# Minibinder mutations against a MerR family regulator

The target is a MerR family DNA-binding transcriptional regulator from Alphaproteobacteria.

Target sequence: MTRTYAIGELSRRTGVKVTTIRYYEQNGLIAEPERATSGHRRYDDAALERLGFIRQARQLGFDPTAIRELLDLAADPNRPCTAVDIIAKHHVDEITIRIQHLSALRNELQRVLDNCGSGRIGDCHVLQSIADRTGHKQGPDA

Starting binder sequence: SEREKAEAMLEKNPFVAEDFKYWAEEEGYELTKASMKKFMEEMLDPEFAGVNPDEFYDLVMERLAQ

Predicted complex (target, then binder):
């Protein structure tokens, strides 16, 4: 009735490596699975969905500690949302700072490109200097 | 040594032996050094890249044989 998965299938469907799945299990981020009569660990759709959530949250920049807090809060639907708001606000703030840093980098590169606005790559020493930086330490004129 | 590193990794991840067995059963592989290498490369975290697959296979098969 309920579809179940072996750990390898779970890993393929979620993109989470087996050892990471077992780490999450040992640390309570996912529940310990049932065992089939063969002894195989059998994971259900709830485990699949939970691992999918964990992976998505990791991709958005949440660390495992924050993910545990979110999952623990979601497990009690009567809990007030203020703790979730605090966790979410912390990560919004961290992401905002990262966006600001990336925006500054993008703006700097845009200024470099604007200075090459003559349309001739051979006249743009700044593009060459940036290319040289990626192979070595700081910028060529710093 | 390579064996000591493989032992430490198996102790840190004690369920890997049964996971190799179940993965092989589900995927249709024999339990061999070749399938162990494939399992380690495809299904285990990158930290296993520094572990000798032949040594790890021997330790896992000892664990499974108990």
């Amino acid at each position: 009735m309920t579809r179940t998965y072996a750990i390898g299938e779970l890993s393929r469907r979620t993109g989470v490596k087996v050892t990471t799945i077992r780490y999450y299990e040992q640390n309570g981020l996912i529940a310990e699975p049932e065992r089939a009569t063969s002894g195989h660990r059998r994971y259900d759709d709830a485990a699949l969905e939970r691992l999918g959530f964990i992976r998505q949250a990791r991709q958005l920049g949440f660390d495992p500690t924050a993910i545990r807090e979110l999952l623990d809060l979601a497990a009690d639907p009567n809990r007030p949302c203020t703790a979730v708001d605090i966790i979410a606000k912390h990560h919004v703030d961290e992401i905002t700072i990262r966006i600001q840093h990336l925006s500054a980098l993008r703006n700097e590169l845009q200024r470099v490109l604007d200075n090459c606005g003559s349309g001739r790559i051979g006249d743009c020493h700044v593009l060459q200097s940036i290319a040289d930086r990626t192979g070595h330490k700081q910028g060529p004129d710093a | 040594s390579e064996r000591e590193k493989a032992e430490a990794m198996l102790e840190k991840n004690p369920f890997v032996a049964e996971d190799f067995k179940y993965w092989a059963e589900e995927e249709g592989y024999e339990l061999t050094k070749a399938s162990m290498k494939k399992f380690m490369e495809e299904m285990l975290d990158p930290e296993f890249a520094g572990v000798n697959p032949d040594e790890f296979y021997d330790l896992v098969m000892e664990r499974l044989a108990q």

All structures and changes in binding described here are computed predictions, and none has been measured.

## The target's basic surface

Candidate 1 is Glu18Ser + Glu42Tyr. On binder helix 2, Glu18 forms a salt bridge with target Arg35, while on helix 3 the backbone of Glu42 hydrogen-bonds to target Lys17. The candidate ranks worse than the starting design, which remains the parent sequence. No reliable complex is predicted, so the cause is uncertain, but serine cannot replace the charge that faced Arg35.

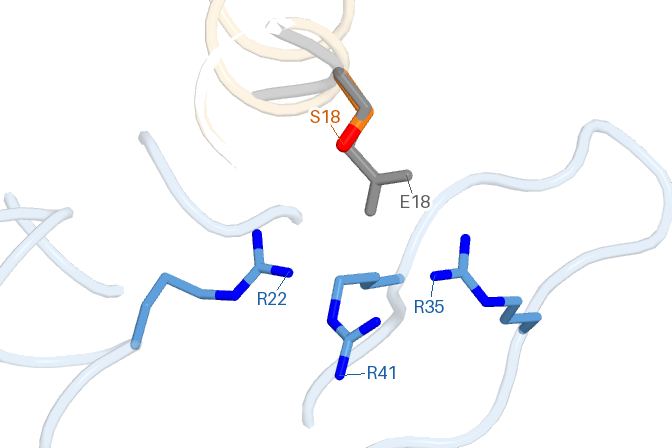
Glu18Ser overlaid on the parent pose near target Arg22, Arg35 and Arg41, with the old side chain gray, the new one orange and target residues blue. These views use one predicted model apiece and draw its polar contacts as dashes; the discussion ignores those that don't recur across predictions.

Candidate 2 puts Tyr22Trp + Glu25Trp on helix 2. Binder Tyr22 lies against target Gly39 and His40 and hydrogen-bonds to the Gly39 backbone, whereas Glu25 has no lasting partner. Predicted affinity falls, and the binder's placement becomes uncertain. The bulky indoles may fit poorly beside this target loop.

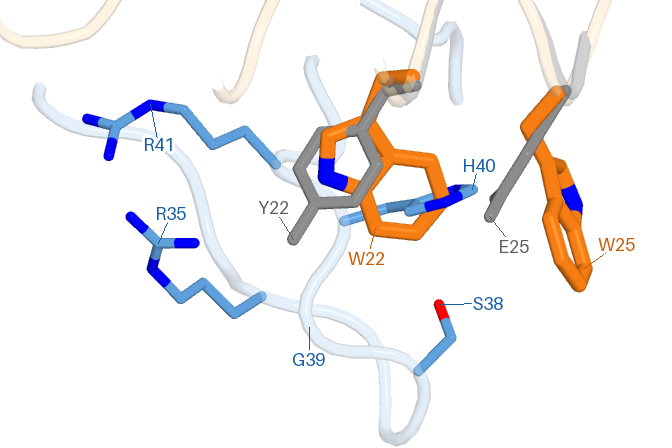
Tyr22Trp + Glu25Trp overlaid on the parent pose beside target Gly39, His40 and Arg41.

Candidate 3, Phe15Val + Glu42Arg, replaces a helix 2 ring resting on target Arg22 and the glutamate whose backbone bonds to target Lys17. It underperforms in silico, with no dependable pose. Valine offers Arg22 neither a broad face nor a polar group, and the new arginine may be repelled by Lys17.

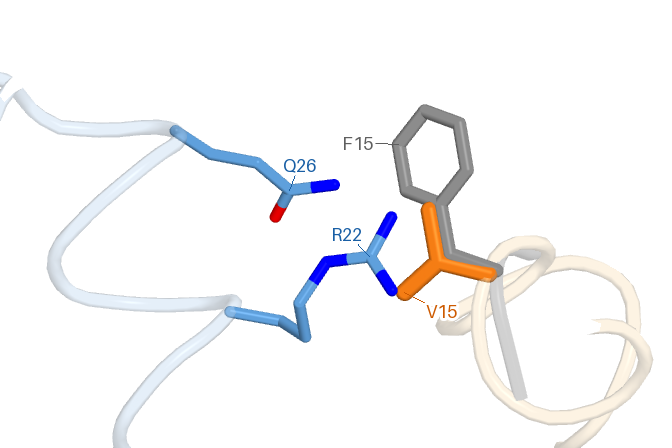
Phe15Val overlaid on the parent pose near target Arg22 and Gln26.

Candidate 4 is Phe15Asp + Met43Tyr. Binder Phe15 contacts target Arg22, and Met43 on helix 3 sits against target Gly8 and Val18, with a main-chain hydrogen bond to the latter. Predicted affinity rises, and this becomes the parent sequence. Asp15 forms a salt bridge with Arg22. Tyr43 keeps the methionine's contacts, extends to target Ser11 and Arg12, and hydrogen-bonds to Arg12, although binder Asp45 loses its bond to the target Thr20 backbone. A ring with a polar tip plausibly suits this partly nonpolar patch, but the two mutations' contributions cannot be separated.

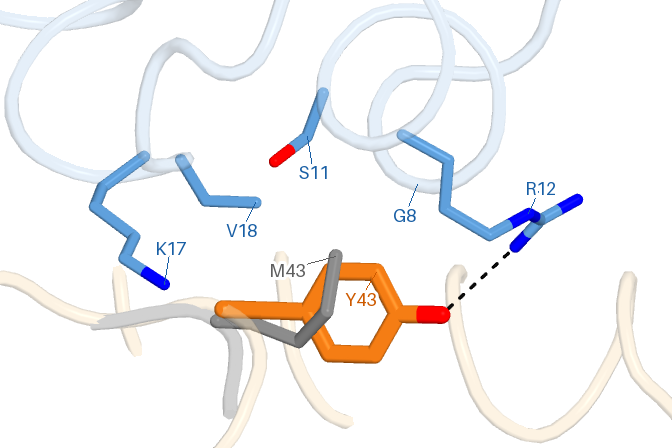
Met43Tyr among target Gly8, Ser11, Arg12 and Val18.

## The His40–Arg41 strand and the Val18 patch of the target

Candidate 5 is Tyr22Glu + Glu41Lys. Binder Tyr22 leans on target Gly39 and His40, and Glu41 on helix 3 only grazes target Lys17. The candidate ranks far better, and both mutations are carried forward. Glu22 stays against His40 and engages target Arg41 through a salt bridge and a hydrogen bond to its backbone, while binder Lys41 remains peripheral. Elsewhere, binder Glu26 gains contact with His40, Glu18 loses a salt bridge to Arg41, and Leu44 loosens from target Val18. The acid meeting a basic strand is the likeliest explanation, though it is not tested alone.

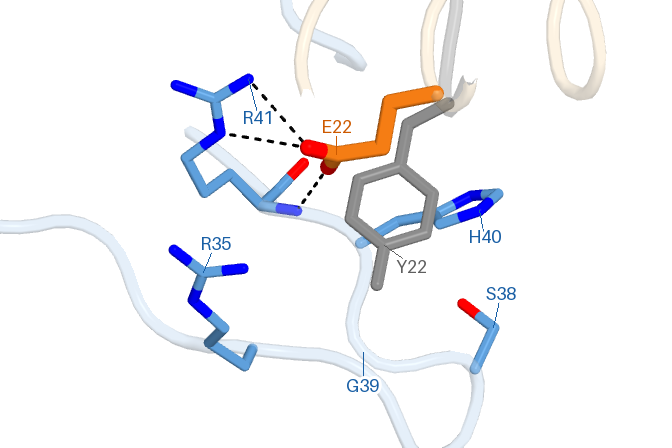
Tyr22Glu beside target Arg35, Gly39, His40 and Arg41.

Candidate 6 combines Phe39Tyr + Leu44Ser. Phe39 on binder helix 3 just brushes target Val18, and Leu44 in the following loop lightly touches target Lys17, Val18 and Thr19. The pair is predicted to be advantageous and joins the parent sequence. Tyr39 now rests on Val18, Ser44 makes little contact, and binder Tyr43 gains a main-chain hydrogen bond with Thr19. Binder Asp15 and Asp19 lose their packing against target Arg22 and Val18, respectively. A smaller loop residue may let the backbone settle closer, or the tyrosine may seat helix 3 better.

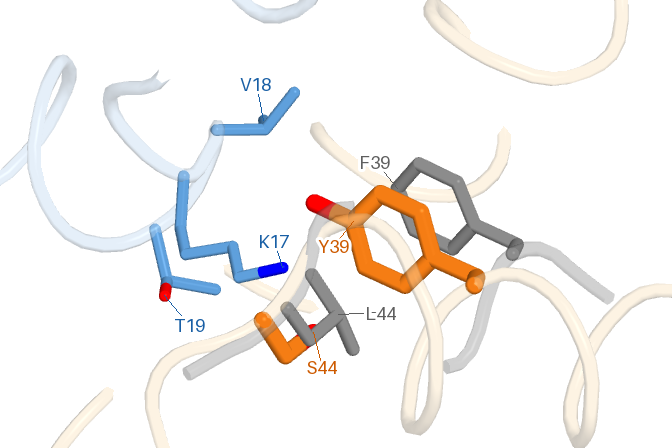
Phe39Tyr + Leu44Ser near target Lys17, Val18 and Thr19.

Candidate 7, Glu22Leu + Tyr39Lys, changes the acid bonded to target Arg41 and the ring on target Val18. Predicted affinity falls sharply, and no trustworthy pose emerges. Leucine's side chain can form neither the salt bridge nor the hydrogen bond, and lysine is probably a poor partner for valine.

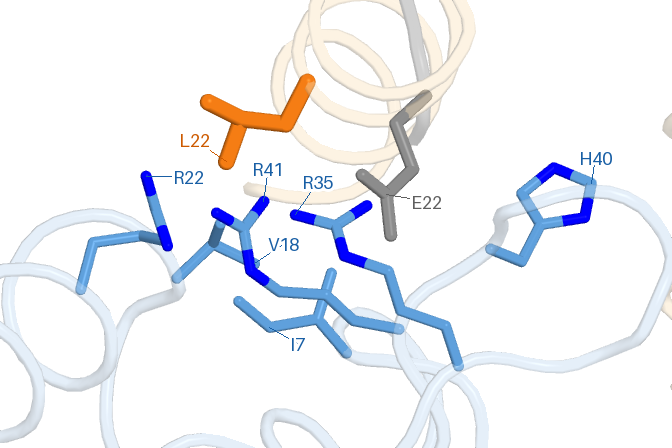
Glu22Leu with target Arg22, Arg35, His40 and Arg41.

Candidate 8, Glu22Asn + Tyr39Lys, alters the same contacts with target Arg41 and Val18. It ranks far worse, again without a reliable complex. Asparagine is polar but shorter and uncharged, so polarity alone may not suffice. The shared Tyr39Lys could also account for both results.

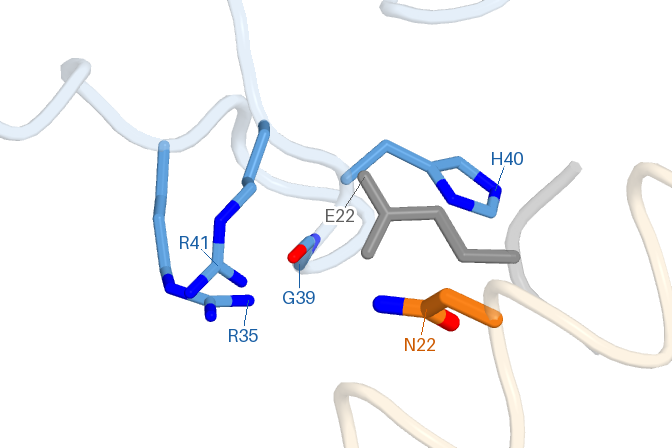
Glu22Asn with target Arg35, Gly39, His40 and Arg41.

## The target helices bearing Arg12, Thr19 and Arg22

Candidate 9 is Glu27Pro + Ser44Lys. Glu27 on binder helix 2 forms a salt bridge with target Arg12, and Ser44 skims target Lys17 and Thr19. The combination is predicted to be severely damaging, and the pose is unresolved. Proline removes the charge and may distort the helix, while lysine brings positive charge close to Lys17.

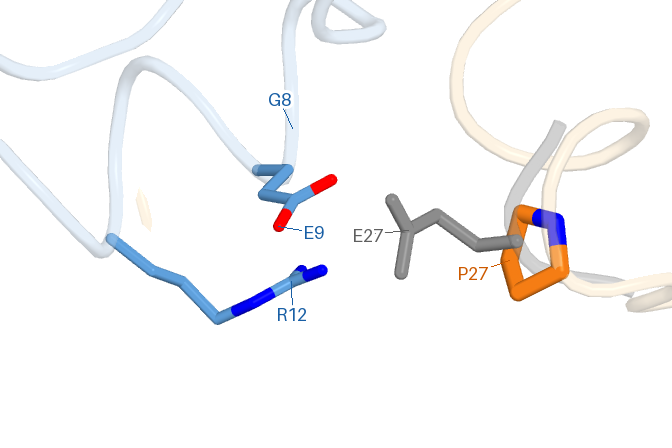
Glu27Pro overlaid on the parent pose near target Gly8, Glu9 and Arg12.

Candidate 10 is Trp23Thr + Asp45His. Trp23 on binder helix 2 scarcely reaches target Gly8, whereas loop residue Asp45 hydrogen-bonds to target Thr19 through both backbone and side chain. The candidate greatly underperforms in silico and cannot be placed with confidence. Histidine may not reproduce the aspartate's bonding geometry, and losing tryptophan could loosen the binder's own fold.

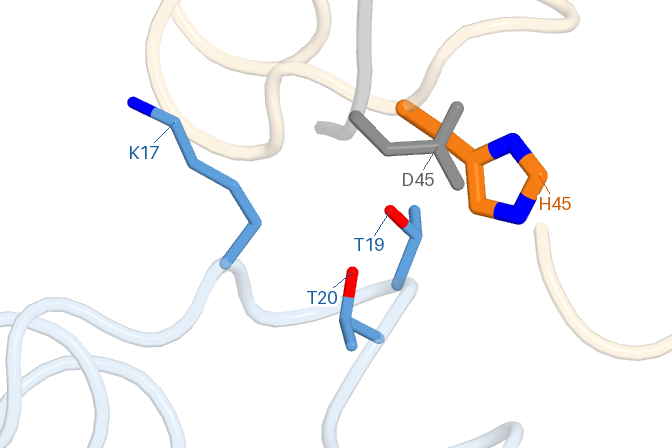
Asp45His overlaid on the parent pose near target Lys17, Thr19 and Thr20.

Candidate 11 is Asp15Asn + Glu62Ala. Binder Asp15 has a salt bridge to target Arg22 and a hydrogen bond to target Gln26, while Glu62 on helix 5 makes no consistent contact. Predicted affinity is about unchanged, and the parent sequence is kept. Asn15 only grazes those partners, and Ala62 stays off the interface. This salt bridge therefore seems dispensable, perhaps because binder Asp19 also pairs with Arg22.

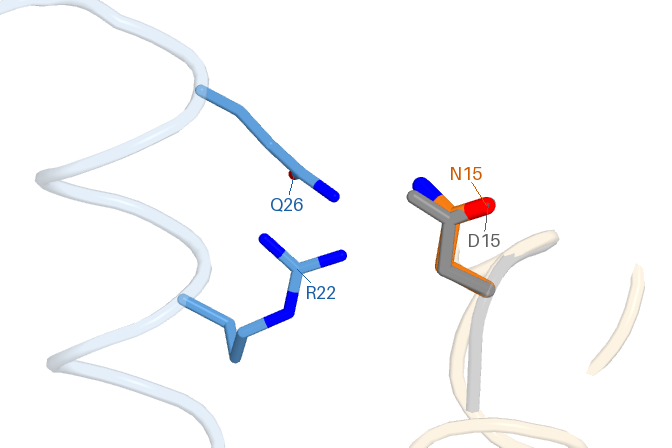
Asp15Asn beside target Arg22 and Gln26.

Candidate 12 is Asp19Ala + Tyr43Pro. Asp19 on binder helix 2 bridges target Arg22 and Arg41. Tyr43 covers target Gly8, Ser11, Arg12 and Val18, with main-chain bonds to Val18 and Thr19. Predicted affinity falls steeply, leaving no credible pose. Alanine cannot pair with the arginines, and proline lacks both the aromatic ring and a backbone NH, so either could be responsible.

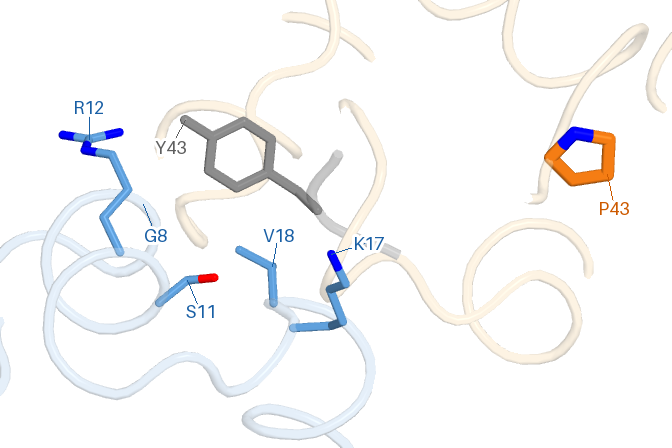
Tyr43Pro overlaid on the parent pose among target Gly8, Ser11, Arg12 and Val18.

Candidate 13, Glu27Leu + Glu42Leu, replaces the salt-bridge partner of target Arg12 and the residue whose backbone bonds to target Lys17. It ranks far worse, with uncertain placement. Leucine could in principle keep the backbone bond, so the loss of negative charge beside basic residues is a likelier cause.

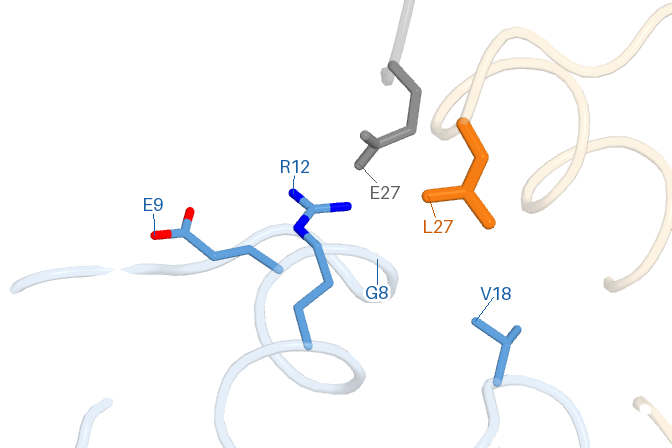
Glu27Leu near target Gly8, Glu9, Arg12 and Val18.

## Target Arg41, Arg42 and their surroundings

Candidate 14 is Glu22Gln + Ser44Thr. Binder Glu22 lies against target His40 and bonds to target Arg41, while Ser44 sits at the edge of target Lys17 and Thr19. The candidate underperforms by a wide margin in silico. Gln22 still touches His40 but loses both the salt bridge and the backbone hydrogen bond with Arg41, and Thr44 now presses on Thr19. Because glutamine is nearly the shape of glutamate, this points to charge at position 22, although threonine may contribute.

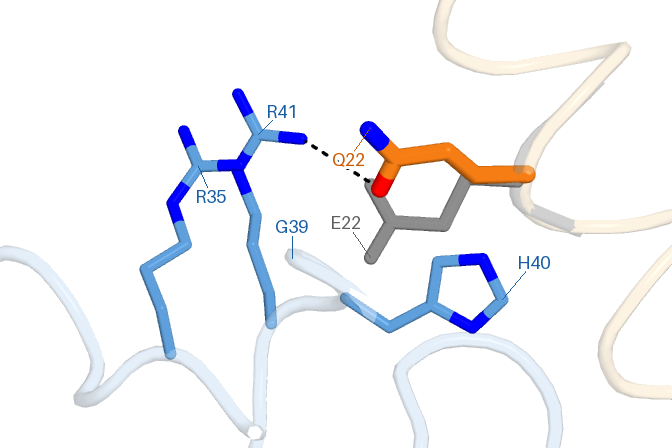
Glu22Gln with target Arg35, Gly39, His40 and Arg41.

Candidate 15 is Glu26Arg + Phe48Trp. Glu26 on binder helix 2 contacts target Ala6, hydrogen-bonds to His40 and forms a salt bridge with Arg42. Phe48 on helix 4 rests on target Thr19. These mutations are predicted to be highly damaging, and no dependable complex results. The charge reversal probably repels Arg42, and the larger ring may crowd Thr19.

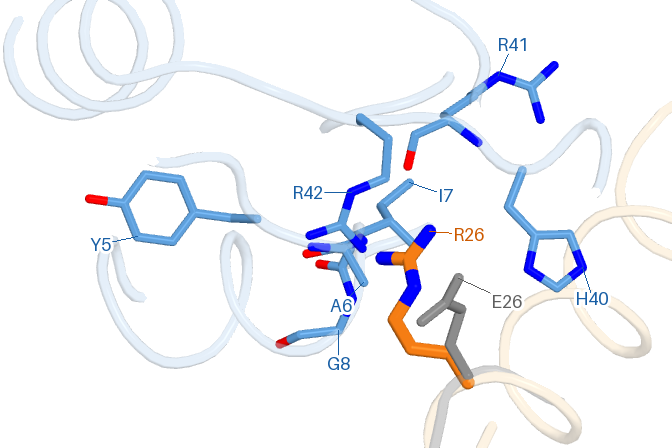
Glu26Arg overlaid on the parent pose near target Ala6, His40, Arg41 and Arg42.

Candidate 16, Asp19Tyr + Glu27Asp, changes the acid shared by target Arg22 and Arg41 and the acid paired with target Arg12. Predicted affinity falls a long way, and the binding geometry is unclear. Tyrosine puts neutral bulk between the arginines, while aspartate keeps its charge but may not reach Arg12.

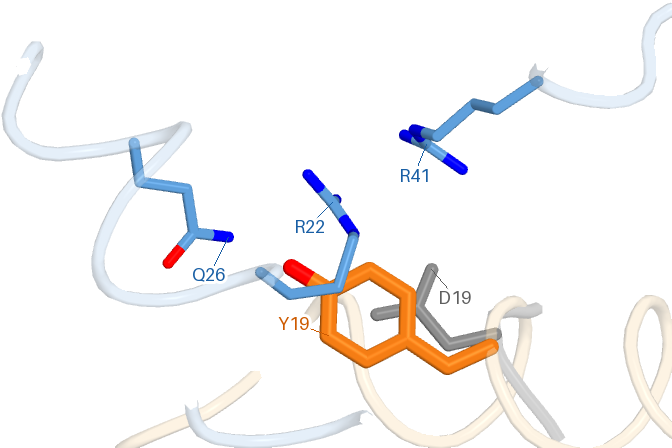
Asp19Tyr overlaid on the parent pose near target Arg22, Gln26 and Arg41.

## The target surface between Gly8 and Thr19

Candidate 17 is Tyr43His + Ser44Leu. Binder Tyr43 spans target Gly8, Ser11, Arg12 and Val18, and Ser44 makes slight contact with target Lys17 and Thr19. The candidate ranks worse. His43 retains Gly8 and Val18 and hydrogen-bonds to Ser11, but it loses Arg12 and the main-chain bond to Thr19, against which Leu44 now lies. The smaller ring seems to cover the patch less fully, and leucine may hold the loop away.

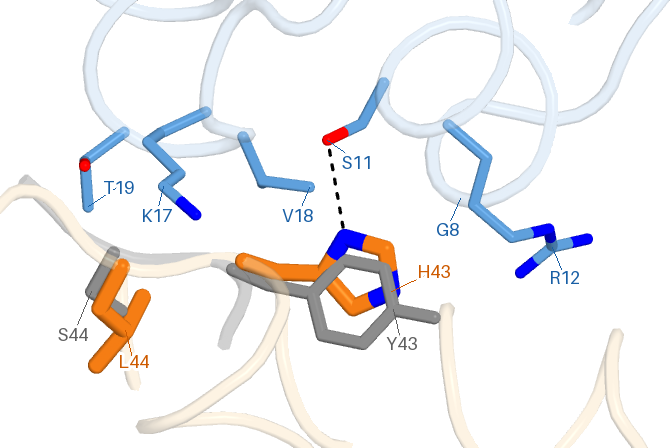
Tyr43His + Ser44Leu among target Gly8, Ser11, Arg12, Val18 and Thr19.

## The whole interface

The best design is candidate 6, carrying Phe15Asp + Tyr22Glu + Phe39Tyr + Glu41Lys + Met43Tyr + Leu44Ser. It ranks far better than the start, and its interface is predicted with confidence.

Final binder sequence: SEREKAEAMLEKNPDVAEDFKEWAEEEGYELTKASMKKYMKEYSDPEFAGVNPDEFYDLVMERLAQ

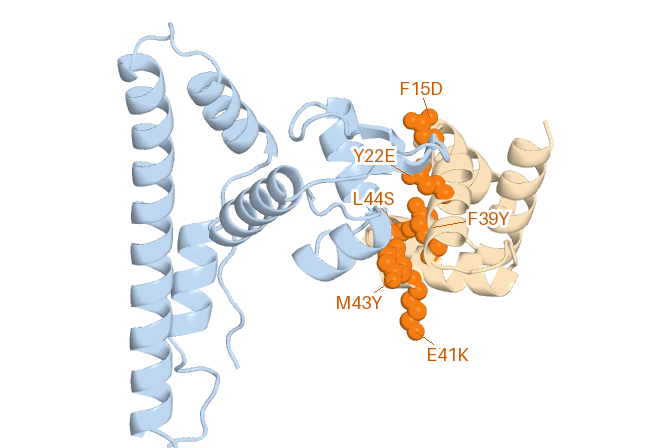
The final complex, with the target pale blue, the binder pale orange and side chains that differ from the start as orange spheres.

The predictions favor an acidic face on binder helix 2 that matches the target's arginines: Asp19 for Arg22 and Arg41, Glu22 for Arg41, Glu26 for Arg42, and Glu27 for Arg12. Binder Glu25 adds a hydrogen bond to target His40. The case for negative charge is strongest at position 22, whereas position 15 tolerates neutral asparagine.

Around target Val18 and Thr19, they favor aromatic contact and close backbone pairing. Binder Tyr43 reaches across to target Arg12, Tyr39 rests on Val18, and Phe48 on Thr19. A small serine at position 44 lies among the hydrogen bonds made by binder Glu42, Tyr43 and Asp45.

The predictions disfavor neutralizing or reversing the main helix 2 acids, proline at binder position 27 or 43, a smaller ring at 43, lysine at 39, and larger side chains at 44. Because every candidate changes two residues at once, each single-position preference remains an inference.